The target is a DUF4440 domain-containing protein from Pseudomonadota.

Target sequence: MTLQALQAAVADLNLRWDAAFNRGDAAALAALYDEQGAVLPAGGNAALGSAQIEALFAGAIDQGLHNHRIEQHAVIGDSEVATQRGRWSAQANGEGGLQTFSGHLTMVYRRQPDRSWRLITHIWN

Starting nanobody, numbered sequentially along the chain: EVQLVESGGGLVQPGGSLRLSCAASGFTFYYYAMSWVRQAPGKGLEWVAVIYPFDDSTDYVDSVKGRFTISRDNAKKSLYLQMNSLRAEDTAVYYCARSFFGRNPRRLDFDVRGQGTLVTVSS

Every structure and binding effect here is a computational prediction; none has been measured in a laboratory.

We begin with G102F, in the nanobody's CDR3. The glycine has no side chain and only grazes target A42 and W124. The change is predicted to boost binding, and this variant becomes our baseline, the design against which the next is compared. The new ring settles among target F21, L65, H68, W88, A90 and W124, and the residue's backbone hydrogen-bonds to W124. Nearby, binder F100 picks up a contact with target Q99. Most likely, phenylalanine fills a hydrophobic, aromatic-rich pocket that glycine leaves empty.

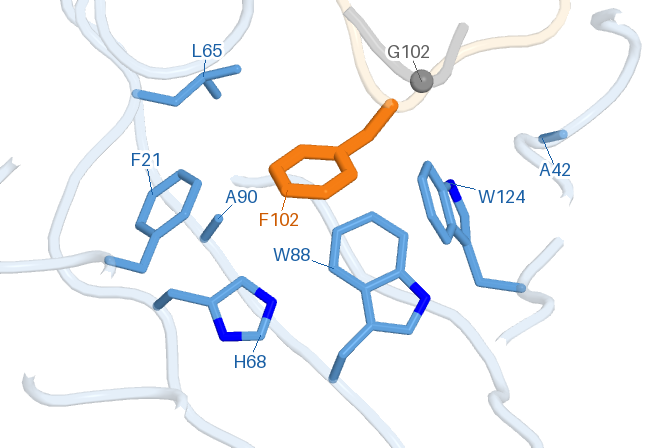
G102F, with the old residue in gray, the new side chain in orange, and target F21, A42, L65, H68, W88, A90 and W124 in blue. Throughout, dashed lines are the polar contacts of just the one model drawn; the text follows the consensus of the predictions, so the two can differ.

Two positions back in the same loop, we have F100V. The binder's phenylalanine lies against Q99 and F101 on a target strand. With valine, predicted binding is about the same, so the baseline stays. Valine still reaches target F101 but not Q99, which suggests that a small hydrophobic side chain supplies most of what matters here.

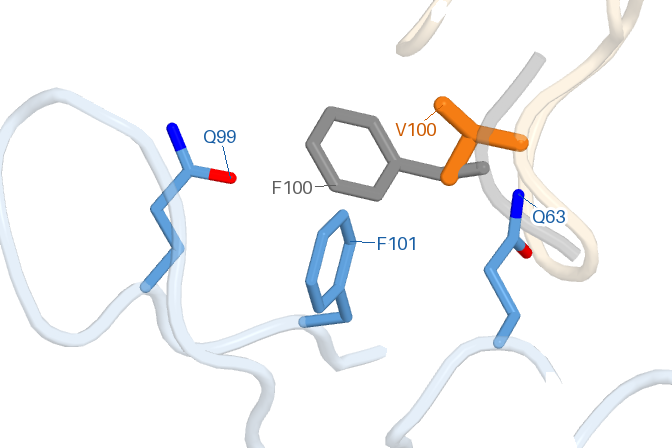
F100V, with target Q63, Q99 and F101.

F100S replaces that same ring, against target Q99 and F101, with a small polar side chain. This variant ranks worse. Serine makes neither contact and merely brushes target Q63, while binder Y32 loses its hydrogen bond to the backbone of target G59. Taken with the valine result, this suggests that position 100 needs some nonpolar surface, though not necessarily a ring.

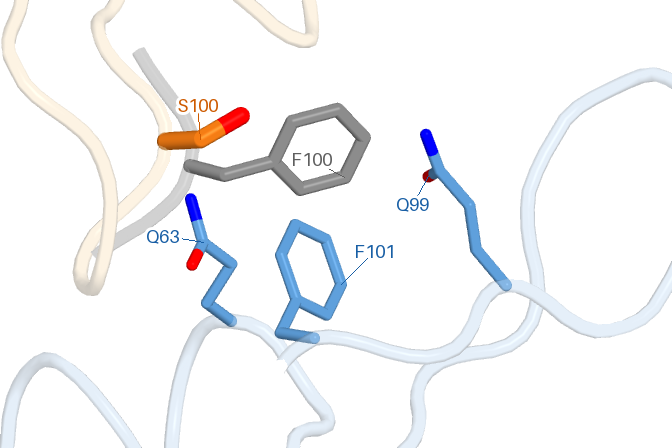
F100S, with target Q63, Q99 and F101.

Now consider serine at position 102. F102S removes the ring that sits among target F21, L65, W88, W124 and their neighbors. Predicted binding is far weaker, and the nanobody can no longer be placed reliably on the target. We have no new contacts to read, but serine, like glycine, is probably too small to fill the pocket.

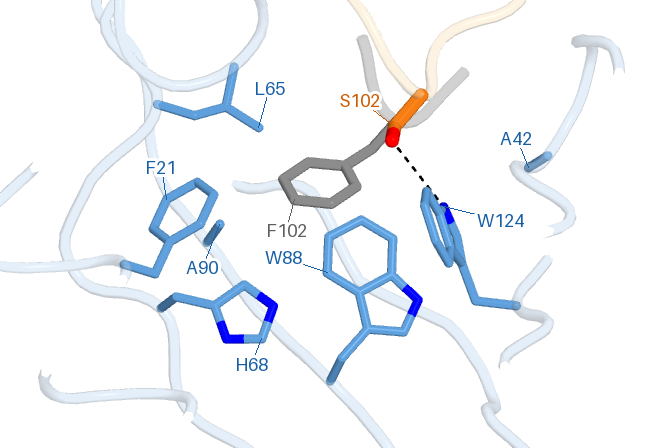
F102S, with target residues including F21, L65, H68, W88 and W124.

Over in CDR1, the change is Y32R. The tyrosine rests against target Q63 and hydrogen-bonds to D62 and to the backbone of G59 and Q63. Arginine is expected to reduce affinity. You might imagine it pairing with the acidic D62, but in the model it only leans on G59. Binder Y31 also loses its contact with G59, and binder S99 its backbone hydrogen bond to Q63. The flexible, charged side chain seems to fit this helix less well than the tyrosine ring and hydroxyl.

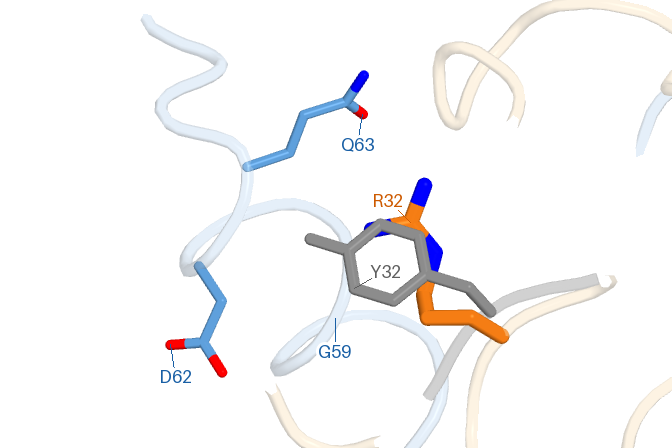
Y32R, with target G59, D62 and Q63.

R98L takes us to the base of CDR3, where the arginine makes only glancing contact with target Q63. Leucine is predicted to diminish binding sharply, and no trustworthy bound arrangement emerges. Direct contacts don't explain an effect this large. One possibility is that the arginine supports the loop's shape, as it often does at this position in antibodies.

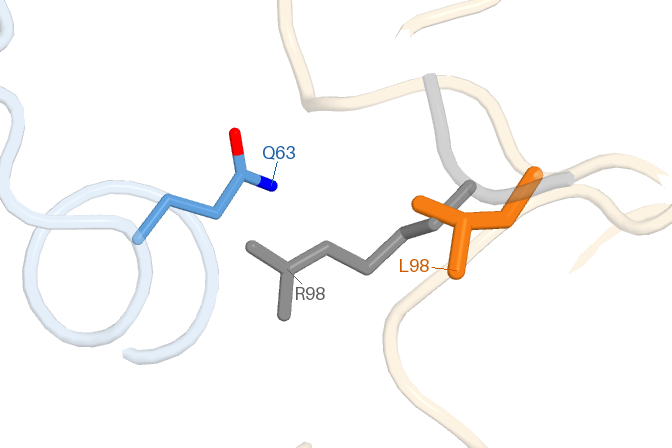
R98L, with target Q63.

The next variant makes two changes in CDR1, T28H/Y31D. T28 scarcely reaches target D62, while Y31 lies along target A58, G59 and D62. The pair ranks far worse, with no dependable model of the complex. Aspartate would remove a broad packing surface and put a negative charge near D62. That is a plausible cause, but we can't separate it from the effect of the histidine.

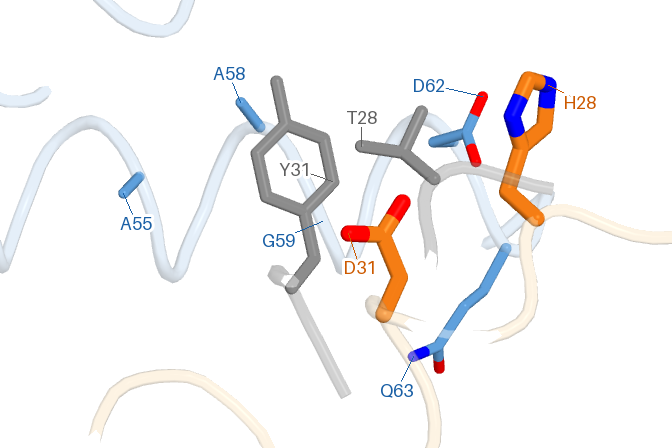
T28H/Y31D, with target A55, A58, G59, D62 and Q63.

Next is F101I, and here we mean the binder's own F101, in CDR3. Its ring touches target L56, F57, A60, L65 and W124, and its backbone hydrogen-bonds to Q63. Predicted binding is far stronger, and F101I joins G102F in the baseline. Isoleucine keeps the backbone bond and sits against L56, G59 and A60 on the target helix. Binder F102 now also reaches target F57 and A60, although binder Y32 gives up its hydrogen bond to D62. A reasonable inference is that the adjacent phenylalanines crowd each other, and a more compact residue at 101 lets F102 sit more fully in the pocket.

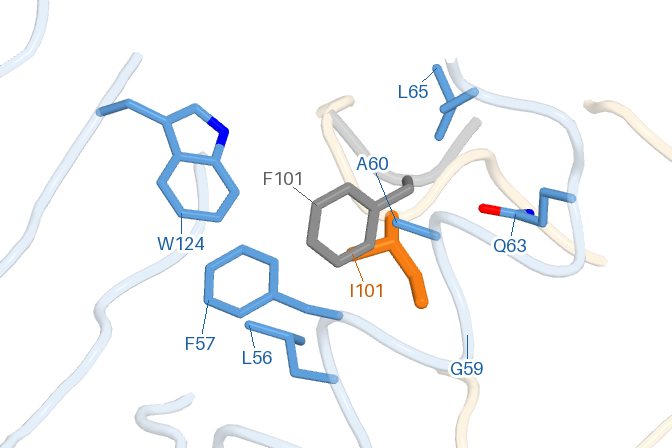
Binder F101I, with target L56, F57, G59, A60, Q63, L65 and W124.

Farther along CDR3, P105V replaces a proline that rests on G43 in a target loop. Expected affinity is essentially unchanged, and we keep the proline. Valine only skims target A42 and G43, and binder N104 loses its own contact with G43. Apparently this bit of packing contributes little.

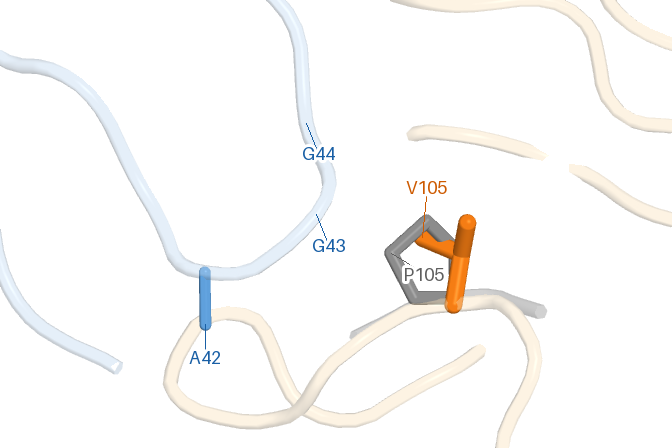
P105V, with target A42, G43 and G44.

I101L swaps one isomer for another. The isoleucine contacts target L56, G59 and A60, with a backbone hydrogen bond to Q63. Leucine is predicted to diminish binding. It keeps all of those contacts, but next door, binder F102 loses touch with target A90. Shape seems to be the issue: isoleucine, which branches closer to the backbone, may accommodate F102 better than either leucine or phenylalanine does.

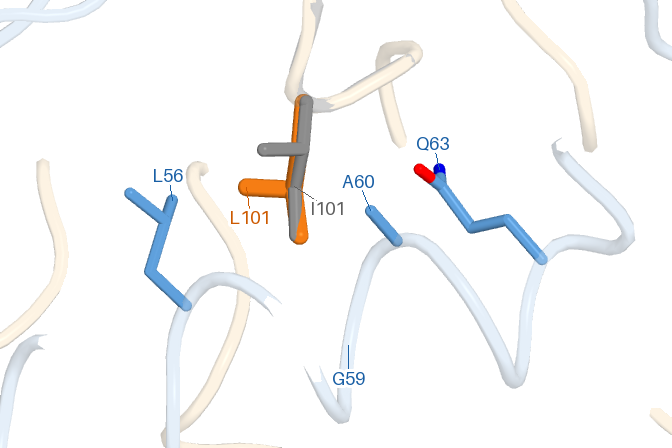
I101L, with target L56, G59, A60 and Q63.

S99T adds a methyl group to a CDR3 residue whose backbone hydrogen-bonds to target Q63. The variant ranks about level with the baseline and is not carried forward. Threonine makes the same bond, and binder F100 gains a contact with Q63. Because position 99 binds through its main chain, it probably has some freedom in its side chain.

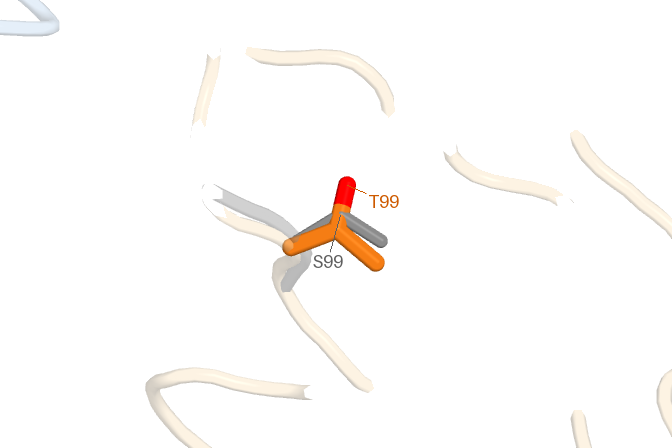
S99T, with no target residue near enough to be drawn.

With R98T, a small polar residue replaces the arginine that lightly touches target Q63. This is expected to reduce affinity greatly. Threonine has no lasting contact with the target, and the interface shifts around it. Binder D111 loses its hydrogen bond to target Q63, Y32 its packing against G59, and P53 its backbone bond to N45. Binder S57 gains a bond to N45, and F100 and I101 gain packing against Q63, evidently without compensating. Since both leucine and threonine fare poorly, the arginine likely helps organize the binding loops.

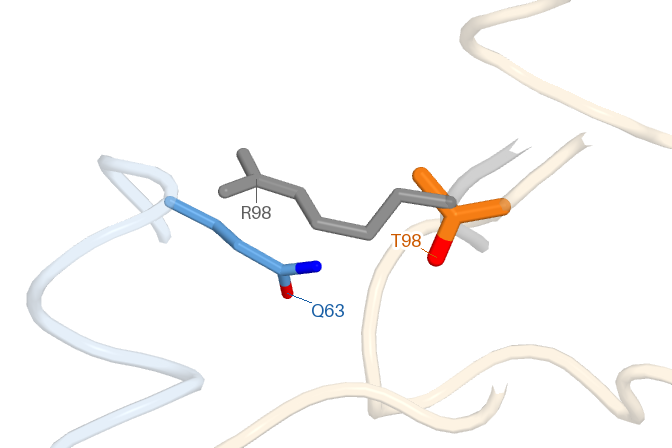
R98T, with target Q63.

In CDR2, F54M changes a ring that lies against target A47, Q52, A55 and L56. Predicted binding is weaker. Methionine holds on to Q52, A55 and L56 but misses A47. CDR1 adjusts too: Y31 meets target D62, and Y32 gains hydrogen bonds to D62 and the Q63 backbone while losing its packing against G59. The flat, rigid ring may span the space between target loop and helix better than a flexible chain can.

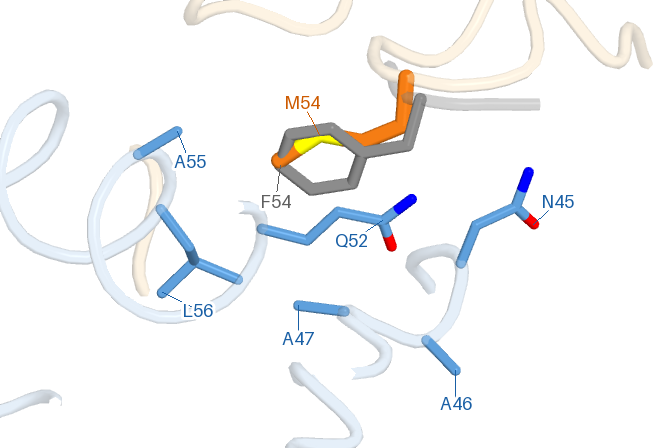
F54M, with target N45, A46, A47, Q52, A55 and L56.

Y31W/Y52Q changes CDR1 and CDR2 together. Y31 lies along target A55, A58 and G59, while Y52 covers target G43, G44 and N45 and hydrogen-bonds to the G43 backbone. This variant ranks far worse, and its position on the target is uncertain. Tryptophan may be too bulky against the helix, glutamine may be a poor substitute for the ring on the loop, or both may contribute.

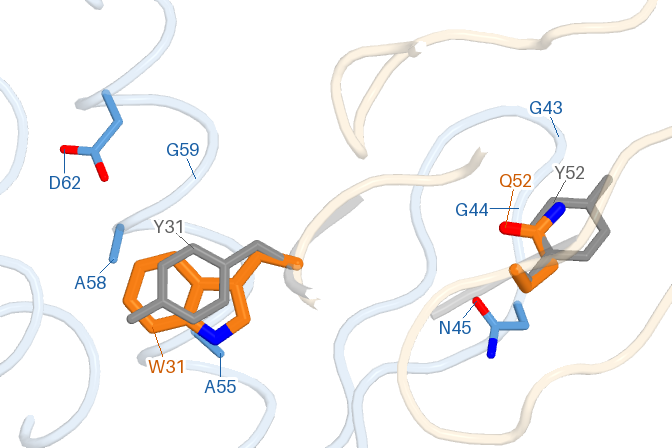
Y31W/Y52Q laid onto the earlier design's pose, with target G43, G44, N45, A55, A58, G59 and D62.

Another pair is Y52F/S99P. Again, Y52 covers the target loop from G43 to N45 and bonds to the G43 backbone, while S99 makes its backbone bond to target Q63. Together the changes are expected to enhance affinity, and both enter the baseline. F52 stays against G44 and N45 but lets go of G43, and P99 preserves the bond to Q63. Binder R106 now hydrogen-bonds to the G43 backbone, and binder D55 and D111 add packing against N45 and Q63, respectively. Meanwhile, binder F54 loses target L56, and N104 and P105 lose G43. Proline may stiffen CDR3 in a useful shape while R106 stands in for the tyrosine hydroxyl, but neither change can take the credit alone.

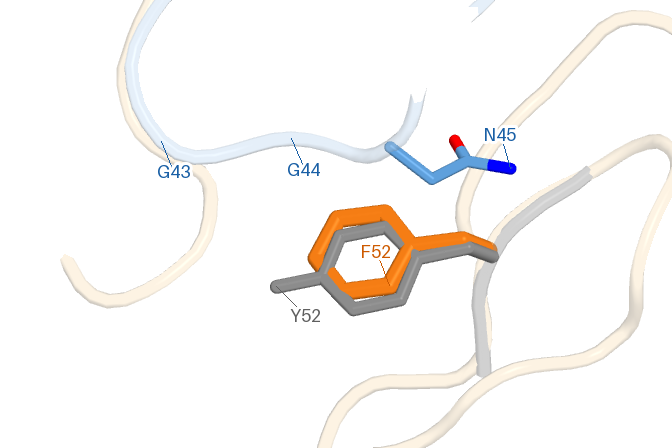
Y52F, with target G43, G44 and N45.

Now take F52Q/R106E. Binder F52 sits against target G44 and N45, and R106, in CDR3, bonds to the backbone of G43. The combination is predicted to diminish binding. Glutamine retains the G44 and N45 contacts and makes its own bond to the G43 backbone, and binder P105 returns to G43, but the glutamate finds no consistent partner. The cost could come from losing the ring, losing the arginine's bond or reversing the charge; this variant can't tell us which.

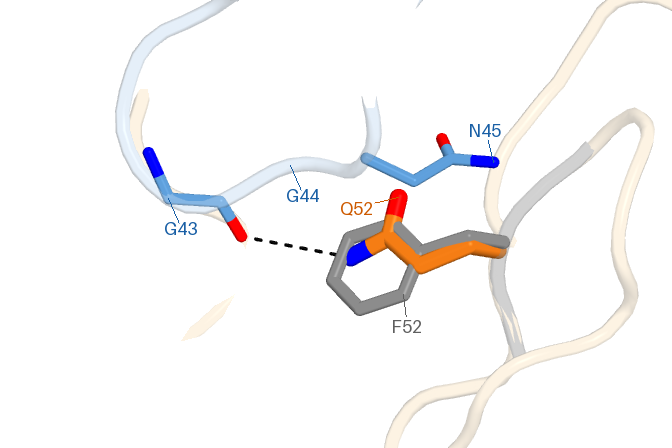
F52Q, with target G43, G44 and N45.

Y31F removes the hydroxyl from the CDR1 tyrosine that lies along target A55, A58 and G59. Predicted binding holds steady, so the baseline keeps its tyrosine. Phenylalanine touches the same residues, suggesting that the ring does the work here.

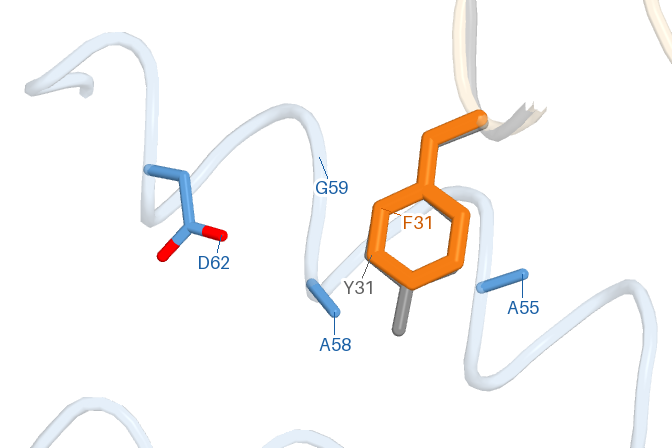
Y31F, with target A55, A58, G59 and D62.

F100M brings us back to CDR3, where the phenylalanine now contacts target A92 and F101. The variant ranks about the same, and the baseline stands. Methionine trades A92 for target L65 and keeps target F101. That is the contact valine also keeps and serine loses, so hydrophobic packing there looks like the main requirement.

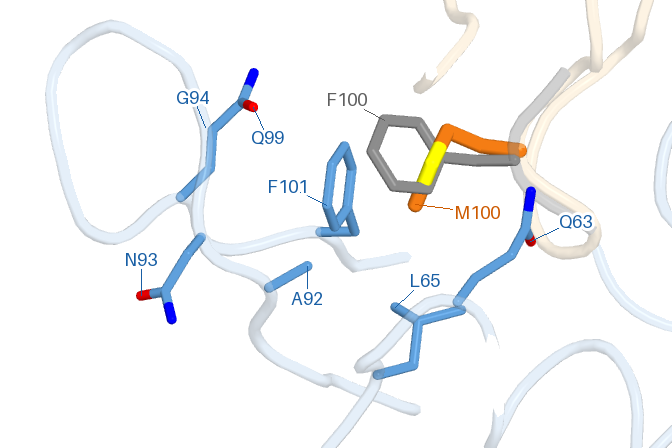
F100M, with target residues including L65, A92, Q99 and F101.

The best design overall, then, carries Y52F/S99P/F101I/G102F. It ranks far better than the start, and its interface is predicted with confidence.

Final sequence: EVQLVESGGGLVQPGGSLRLSCAASGFTFYYYAMSWVRQAPGKGLEWVAVIFPFDDSTDYVDSVKGRFTISRDNAKKSLYLQMNSLRAEDTAVYYCARPFIFRNPRRLDFDVRGQGTLVTVSS

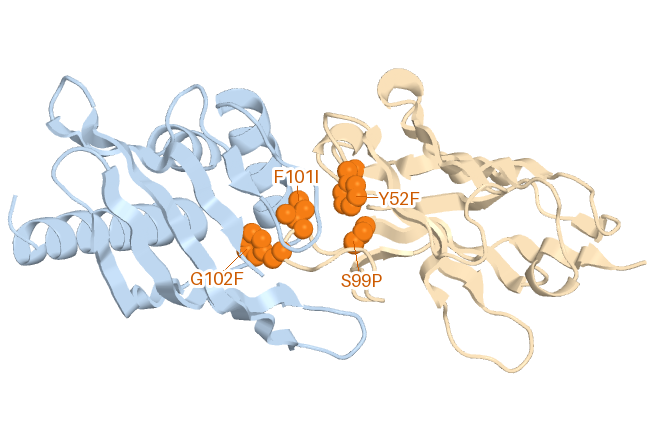
The whole final complex, with the target in pale blue, the binder in pale orange, and the side chains that differ from the start as orange spheres.

So what does this target want from a binder? Above all, the predictions favor a large hydrophobic ring at binder position 102, filling the pocket lined by target F21, F57, L65, W88 and W124. Beside it, they prefer isoleucine at 101 to phenylalanine or leucine. Position 100 is more forgiving, with phenylalanine, valine and methionine all reaching target F101. Target Q63 is held by hydrogen bonds from binder D111 and the backbones of 99 and 101, and arginine is favored at 98, probably as a support for the loop.

Around that core, the predictions favor aromatic rings against the target's helix and its glycine-rich loop: tyrosine or phenylalanine at 31, tyrosine at 32, phenylalanine at 54, and phenylalanine at 52 when paired with proline at 99. They argue against glycine or serine at 102, serine at 100, arginine at 32, methionine at 54, and the pairs T28H/Y31D, Y31W/Y52Q and F52Q/R106E. They also argue against replacing R98, however little of the target it appears to touch.